# A three-helix minibinder against a DUF6957 protein

A tyrosine sits in a loop near the middle of this site, between a helical surface rich in leucine and a set of strands bearing tryptophans. It belongs to our target, a DUF6957 family protein from Marinobacter, and we start with a 73-residue minibinder that spans these features. Nothing here is measured: all structures and effects on binding are computed.

Target: MNADTIVRNWYLVDFTQDGKRLEKRVLWGIVVEDRKGRWIPGDWCCTSLVLEEFEDQLFKTRNSLYQADGEGIRMEAPVETVELLRAGYSPDQWEALASIRSTLNSGSTGDS

Starting binder: PSEAERERRDLARIVELIRRLHARGIDLEKVLLHGLNDPNASEEDRADAAEFRRLFNGLVARKHRALAEEAAQ

Co-folded model of the target and the binder:
């Protein structure tokens, strides 16, 4: 199979709602090559739903086949994060924000 | 100041802006996606949200450029 698009530095994100997996996933990554002319090398991309996964990190959406090259991250995220992923915020950027807020919620202040 | 010093300064400012906005109940994800559009928001809230959005997106753009350079190797 010949991929339409090759990505690196990629994340496969499985969405959850109320702590349960929704059987919905997307691929986020940095485009190395795109034969369909949607992206130039170096662009970030967030795919539509990944419908099938084949050997060697090959992911199929309704209209495209993506080769994920090299190491990536497989993770879960709340379904609400899909808007951030589609706006170009990678999972690690979103998680950094959540981590900072978690520190604030732990009550680290109060002794002034 | 060095590039590393600027980055540390920008990150420290982002953390402070997150603290200020969070304390006032402002949804940071909505600010990143849409800006602060509440007609009742104070000028201080609007300024803090705009600065947070600008600085955070600057770090995002820097990260994307670094990832793109890495991916090209």
């Amino acid at each position: 199979m010949n991929a339409d698009t090759i990505v690196r530095n990629w994340y496969l994100v499985d969405f959850t709602q109320d702590g349960k997996r929704l059987e919905k996933r997307v691929l986020w990554g940095i485009v190395v090559e795109d034969r369909k002319g949607r992206w130039i090398p170096g662009d970030w991309c967030c795919t539509s739903l990944v419908l099938e996964e084949f050997e060697d990190q090959l992911f199929k959406t309704r209209n495209s086949l993506y080769q994920a090259d090299g190491e990536g991250i497989r993770m879960e995220a709340p379904v609400e994060t899909v808007e951030l992923l589609r706006a170009g915020y990678s999972p690690d950027q979103w998680e950094a924000l959540a981590s900072i807020r978690s520190t604030l919620n732990s009550g680290s202040t109060g002794d002034s | 100041p060095s590039e590393a010093e600027r980055e540390r300064r920008d990150l420290a400012r982002i953390v402070e802006l997150i603290r200020r906005l969070h304390a006032r109940g402002i949804d940071l994800e909505k600010v990143l996606l849409h800006g602060l559009n509440d007609p009742n928001a104070s000028e201080e809230d609007r300024a803090d949200a705009a600065e947070f959005r600008r600085l955070f997106n600057g770090l995002v753009a820097r990260k994307h450029r670094a990832l793109a350079e890495e991916a090209a190797q």

Substitutions are always in the binder, and the residues they contact are the target's. Each variant is made from the running best and compared with it.

## The flanks of the interface

We first alter the binder by H22N/E29G. In helix 1, H22 lies against the target's L104 and hydrogen-bonds to N105; in helix 2, E29 touches L84 and L97 and forms a salt bridge with R101. The predicted grip is greatly loosened, and no reliable pose emerges. Glycine gives up the charge pair and favors helices poorly, though H22N may share the blame.

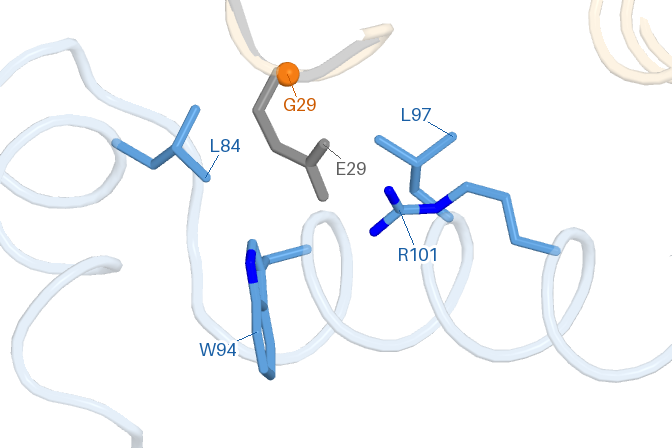
E29G overlaid on the earlier pose near L84, W94, L97 and R101, with the old side chain gray, the new one orange and target residues blue. The close-ups each come from a single predicted structure, whose polar contacts are dashed; a bond that most other predictions lack is treated as absent in the text.

R19K/A68G changes both flanks: R19 rests on the target's L104, and A68, in helix 3, on G42. The binder is expected to bind far less avidly, and the model cannot place it with confidence. Lysine keeps the charge, so a helix loosened by glycine is a tempting explanation, but neither substitution is tested alone.

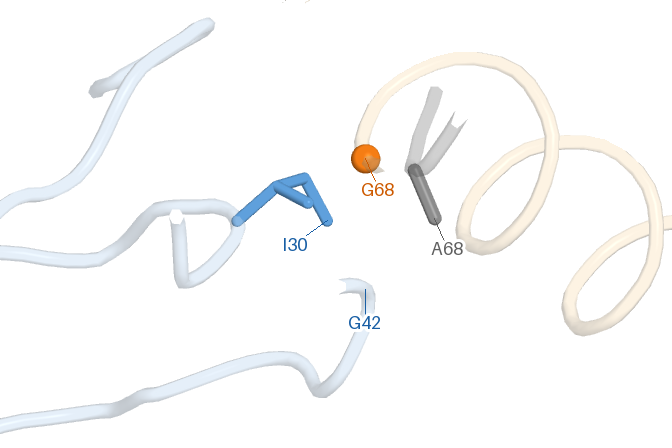
A68G beside the target's I30 and G42.

H22N/H64I revisits the contact with L104 and N105, and replaces a histidine that meets the target's W28 and W44 and hydrogen-bonds to the G88 backbone. This is predicted to be a much weaker binder than the running best, with no dependable pose. Isoleucine's side chain cannot make that hydrogen bond, although H22N is again a suspect.

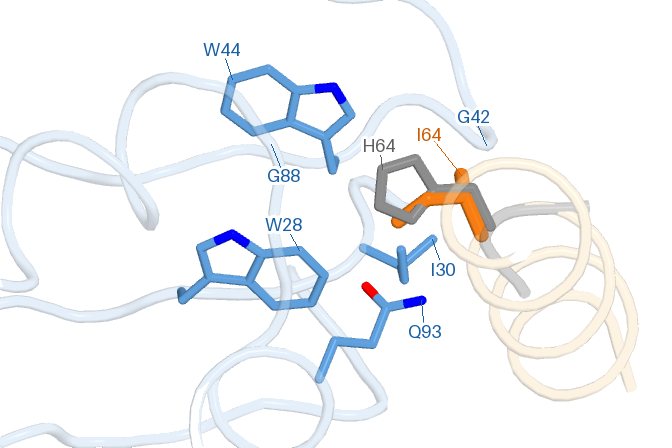
H64I among the target's W28, W44 and G88.

## Helix 2 and the tip of helix 3

In L33F/A72L, the old leucine lies on the target's E83 and L84, while the alanine only grazes R8. The binder is predicted to bind less readily. F33 reaches A87 as well, and L72 settles on P41 and G42. Elsewhere, binder L28 loses L97, H64 shifts its hydrogen bond from G88 to G42, and L59 gains a backbone bond to Q93. The added bulk may be nudging the binder out of position.

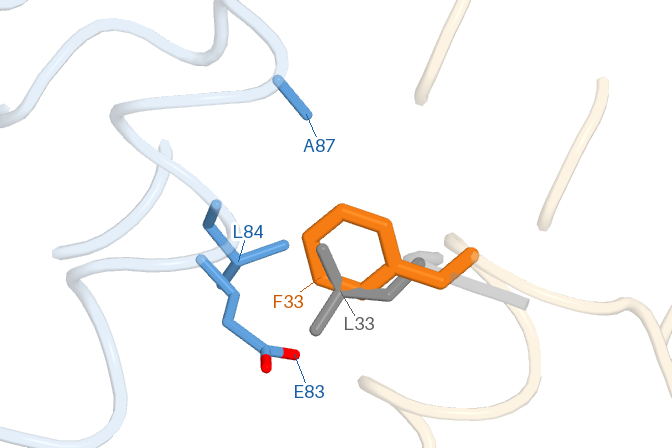
L33F beside the target's E83, L84 and A87.

Next we model L67F, at a leucine that contacts the target's N9 and I30 and makes a backbone hydrogen bond to N9. It appears to impair modeled binding severely, leaving the pose uncertain. A rigid ring may not fit against these strands.

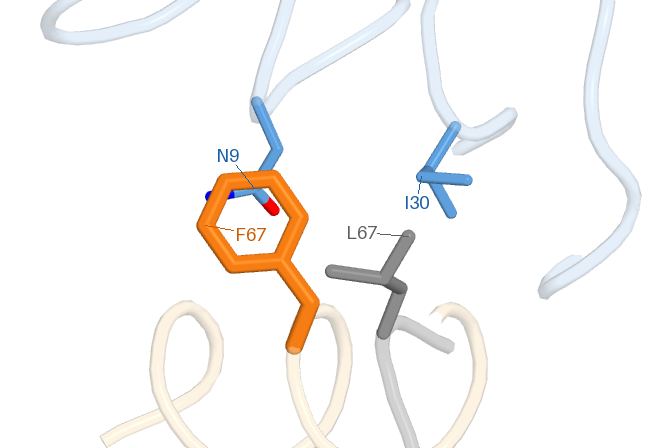
L67F beside the target's N9 and I30.

A72L now comes alone, again replacing the alanine that brushes the target's R8. Predicted affinity is gained, and this becomes the running best. Leucine reaches P41, plausibly covering nonpolar surface that alanine leaves open. This also points to L33F as the liability in the earlier pair.

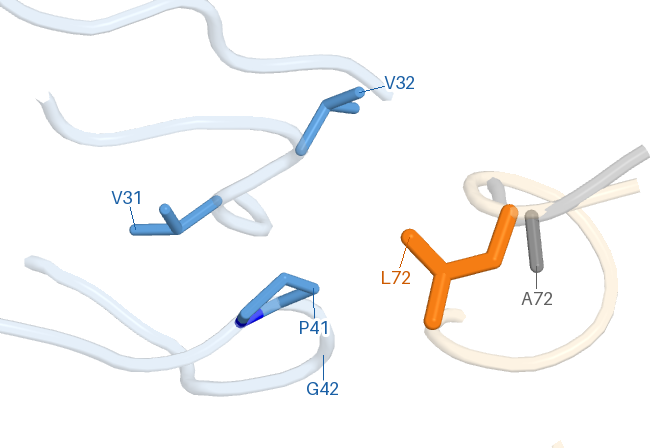
A72L near the target's P41 and G42.

L28F/H64P replaces the leucine against the target's L97 and R101, along with the histidine by W28, W44 and G88. The modeled grip slackens drastically, and no convincing complex forms. Proline lacks the amide hydrogen a helix needs and may distort helix 3; the ring's share of the loss is unknown.

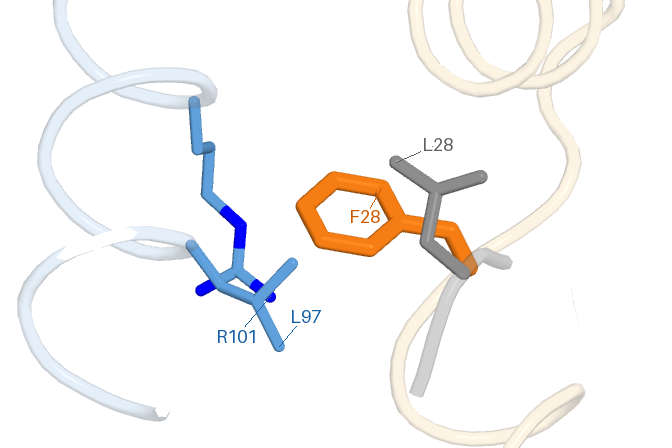
L28F beside the target's L97 and R101.

E29H exchanges the glutamate that touches the target's L84 and L97 and pairs with R101. With it, the binder is predicted to bind less avidly. Histidine contacts L84 and W94 and hydrogen-bonds to W94 and R101, but the salt bridge is gone. A mostly neutral ring seems a poor replacement for a negative charge beside arginine.

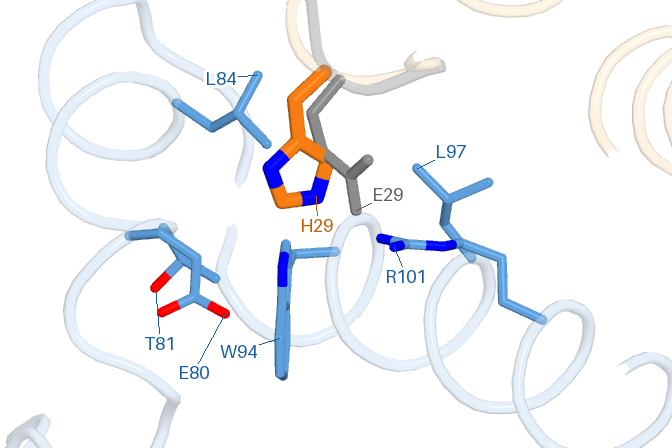
E29H among the target's L84, W94, L97 and R101.

R19V/L33N alters the arginine on the target's L104 and the leucine on E83 and L84. The computed result is a far weaker binder, and its placement is unresolved. Asparagine would put a polar group against L84, and both newcomers are less suited to helices, so either could be responsible.

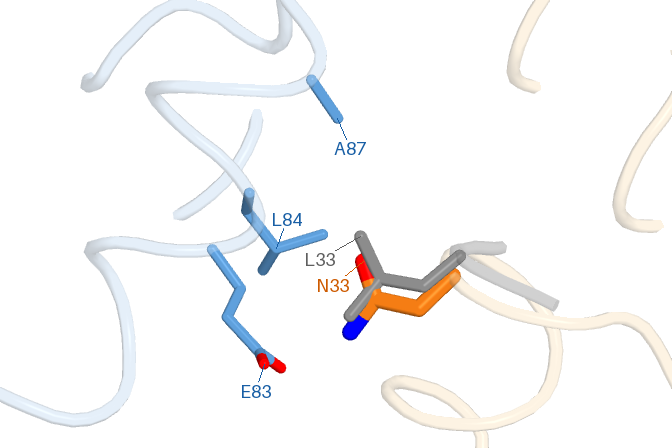
L33N overlaid on the earlier pose near the target's E83, L84 and A87.

In V15I/L32Y, the valine hardly reaches the target's I100, while the leucine lies against Y89, the loop tyrosine, with a backbone hydrogen bond to it. The binder is expected to bind much less readily and finds no trustworthy pose. A second tyrosine may crowd Y89, though V15I cannot be cleared.

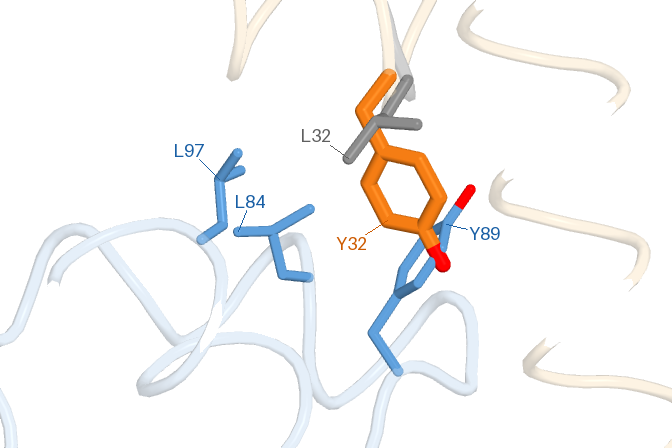
L32Y overlaid on the earlier pose near the target's L84, Y89 and L97.

## Along helix 3 and across to helix 1

H64N/L67M changes the histidine by the target's W28, W44 and G88 and the leucine by N9 and I30. It appears to enhance predicted binding, and both substitutions are carried forward. N64 keeps the bond to G88 but leaves the tryptophans. M67 keeps the backbone bond to N9 and now lies on W28 and I30, while binder L72 also reaches G42. Flexible methionine may fit where phenylalanine does not, using room freed by asparagine, but the credit belongs to the pair.

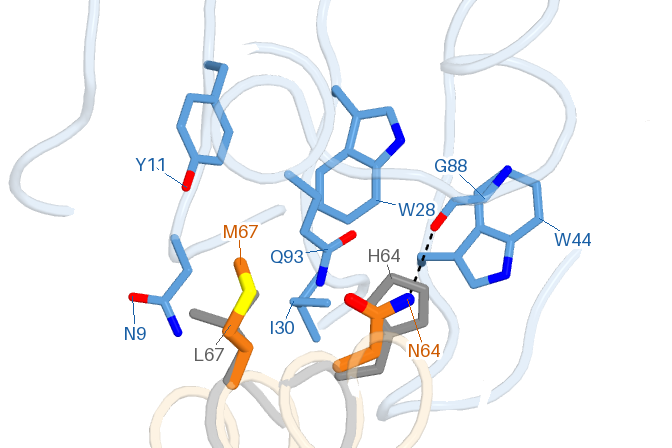
H64N/L67M among the target's N9, W28, I30, W44 and G88.

I18V/K63E trims an isoleucine touching the target's L97 and I100 and reverses the charge of a lysine salt-bridged to D92. Computed affinity rises, giving a new running best. V18 retains only I100, and E63 hydrogen-bonds to Q93. Binder V15 closes on I100, and F52 and F56 on L97, while E29 leaves L97 and the hydrogen bonds from L32 to Y89 and N64 to G88 lapse. Repacking may help, but these contacts do not clearly explain the gain.

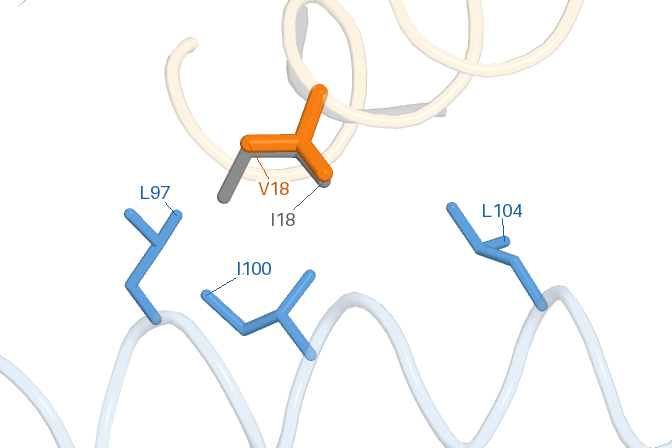
I18V beside the target's L97, I100 and L104.

We then alter the binder by R19A/M67P, at the arginine on the target's L104 and the methionine on W28, I30 and N9. Its predicted grip is sharply loosened. A19 still touches L104, but P67 contacts only R8. Binder N64 picks up I30, while A68 loses G42 and A71 loses both I30 and its backbone bond to R8. This pattern suggests that proline disrupts the end of helix 3, though R19A may contribute.

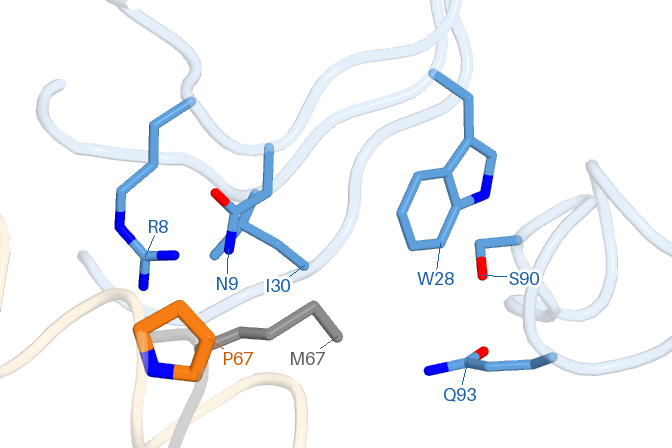
M67P near the target's R8, N9, W28 and I30.

E70S shortens a glutamate that only skims the target's N9. The binder is expected to bind much as before, and the running best stays. Serine is equally peripheral, so this side chain probably matters little, although binder N64 regains its bond to G88.

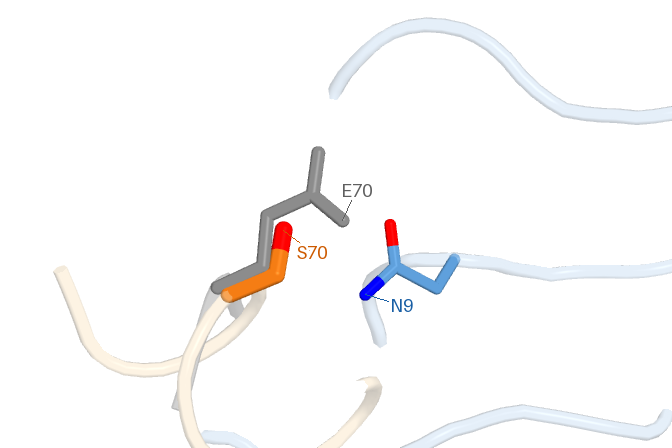
E70S beside the target's N9.

## Around the target's R101 and Y89

E29D shortens the acid that touches the target's L84 and pairs with R101. This binder is predicted to be about as strong as the running best, and is not adopted. Aspartate preserves both interactions, while binder F56 gains Q93 and N64 bonds to G88. Set beside E29H, this suggests that charge matters more here than length.

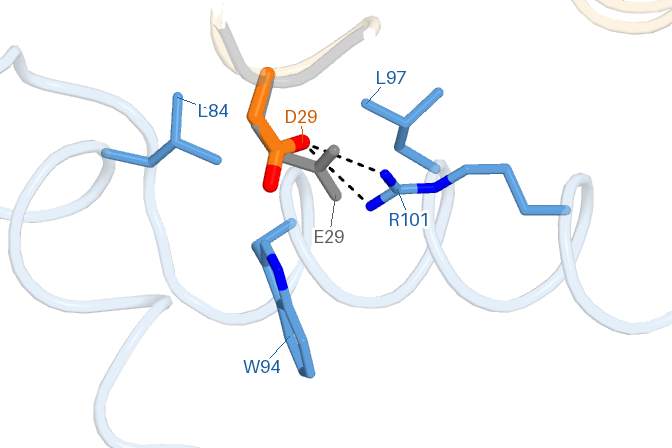
E29D near the target's L84 and R101.

L28Q/V60A replaces the leucine on the target's L97 and R101 and the valine on Y89 and Q93. The binder is predicted to bind more readily, and we keep both substitutions. Q28 still lies on L97 and now hydrogen-bonds to R101. A60 leaves Y89 but stays against Q93, adding a backbone hydrogen bond. Binder E29 also bonds to W94, L32 recovers its bond to Y89, and F56 touches Q93. Glutamine may suit a partly polar spot, and alanine may allow a closer approach; their effects are not separated.

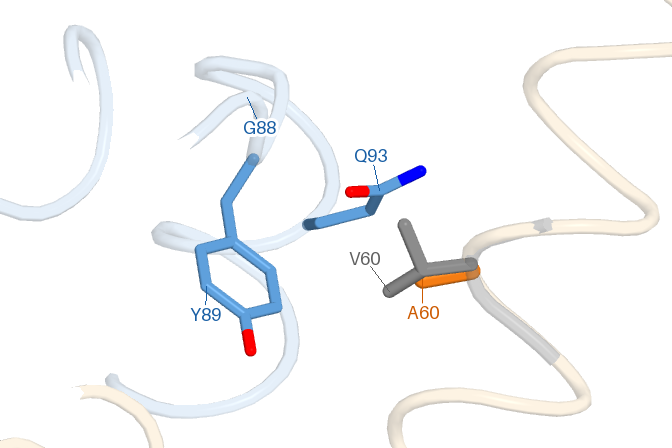
V60A beside the target's G88, Y89 and Q93.

F56A removes a ring that lies across the target's Y89, Q93 and L97. It appears to impair computed binding badly, and no credible pose remains. Alanine presumably leaves a cavity at the center of the interface.

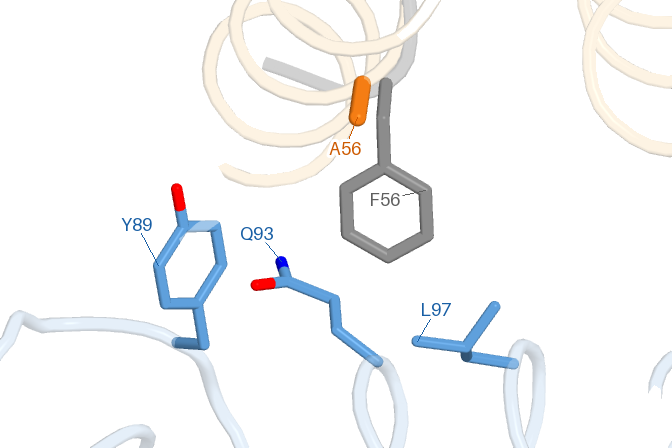
F56A overlaid on the earlier pose near the target's Y89, Q93 and L97.

N64F/L72I changes the asparagine hydrogen-bonded to the target's G88 backbone and Q93, and the leucine on P41 and G42. Much of the predicted affinity is lost, along with any confident placement. Phenylalanine cannot supply those side-chain bonds and may be too bulky, though isoleucine's branching could also cost something.

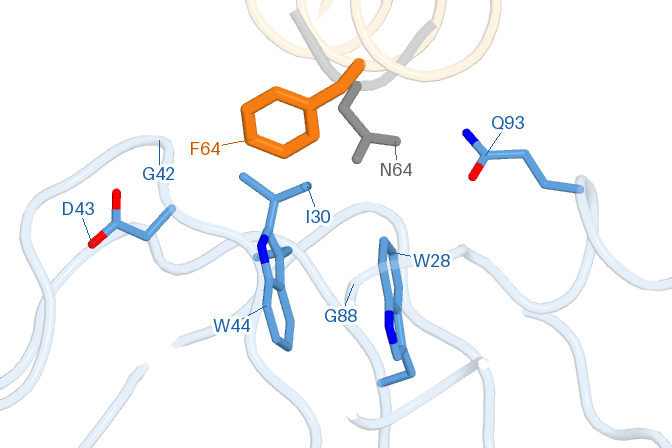
N64F overlaid on the earlier pose near the target's W28, W44, G88 and Q93.

## What the target wants

The best design overall carries I18V/L28Q/V60A/K63E/H64N/L67M/A72L. It is predicted to bind far better than the starting binder, with a confidently modeled interface.

Final binder: PSEAERERRDLARIVELVRRLHARGIDQEKVLLHGLNDPNASEEDRADAAEFRRLFNGLAARENRAMAEEALQ

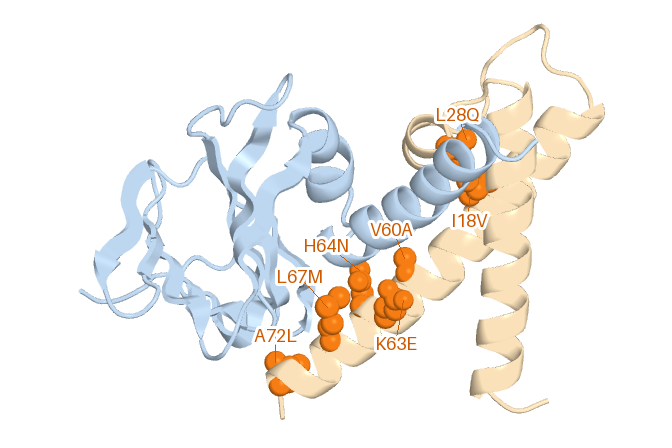
The final complex, with the target pale blue, the binder pale orange and side chains that differ from the start as orange spheres.

The predictions favor a nonpolar center, with binder F56 across the target's Y89, Q93 and L97, and leucines at 32 and 33 against Y89 and L84. Beside it, the target's R101 favors an acid at binder position 29, either glutamate or aspartate. Q28 and a small A60 are favored as a pair, as are V18 and E63, even though E63 sits near the like charge of the target's D92.

Toward the strands, the favored combination is a compact polar N64 facing the target's G88 and Q93, a flexible M67 on W28 and I30, and L72 reaching P41. Binder position 70 tolerates serine. R19 and H22, on the target's L104, are prudent to keep, although neither is tested alone.

The predictions argue against shrinking F56 to alanine, losing the charge at 29, or placing phenylalanine at 33 or 67. With less certainty, since these come in pairs, they also disfavor glycine or proline in the contacting helices, aromatic replacements at 28 and 32, and nonpolar side chains at 64.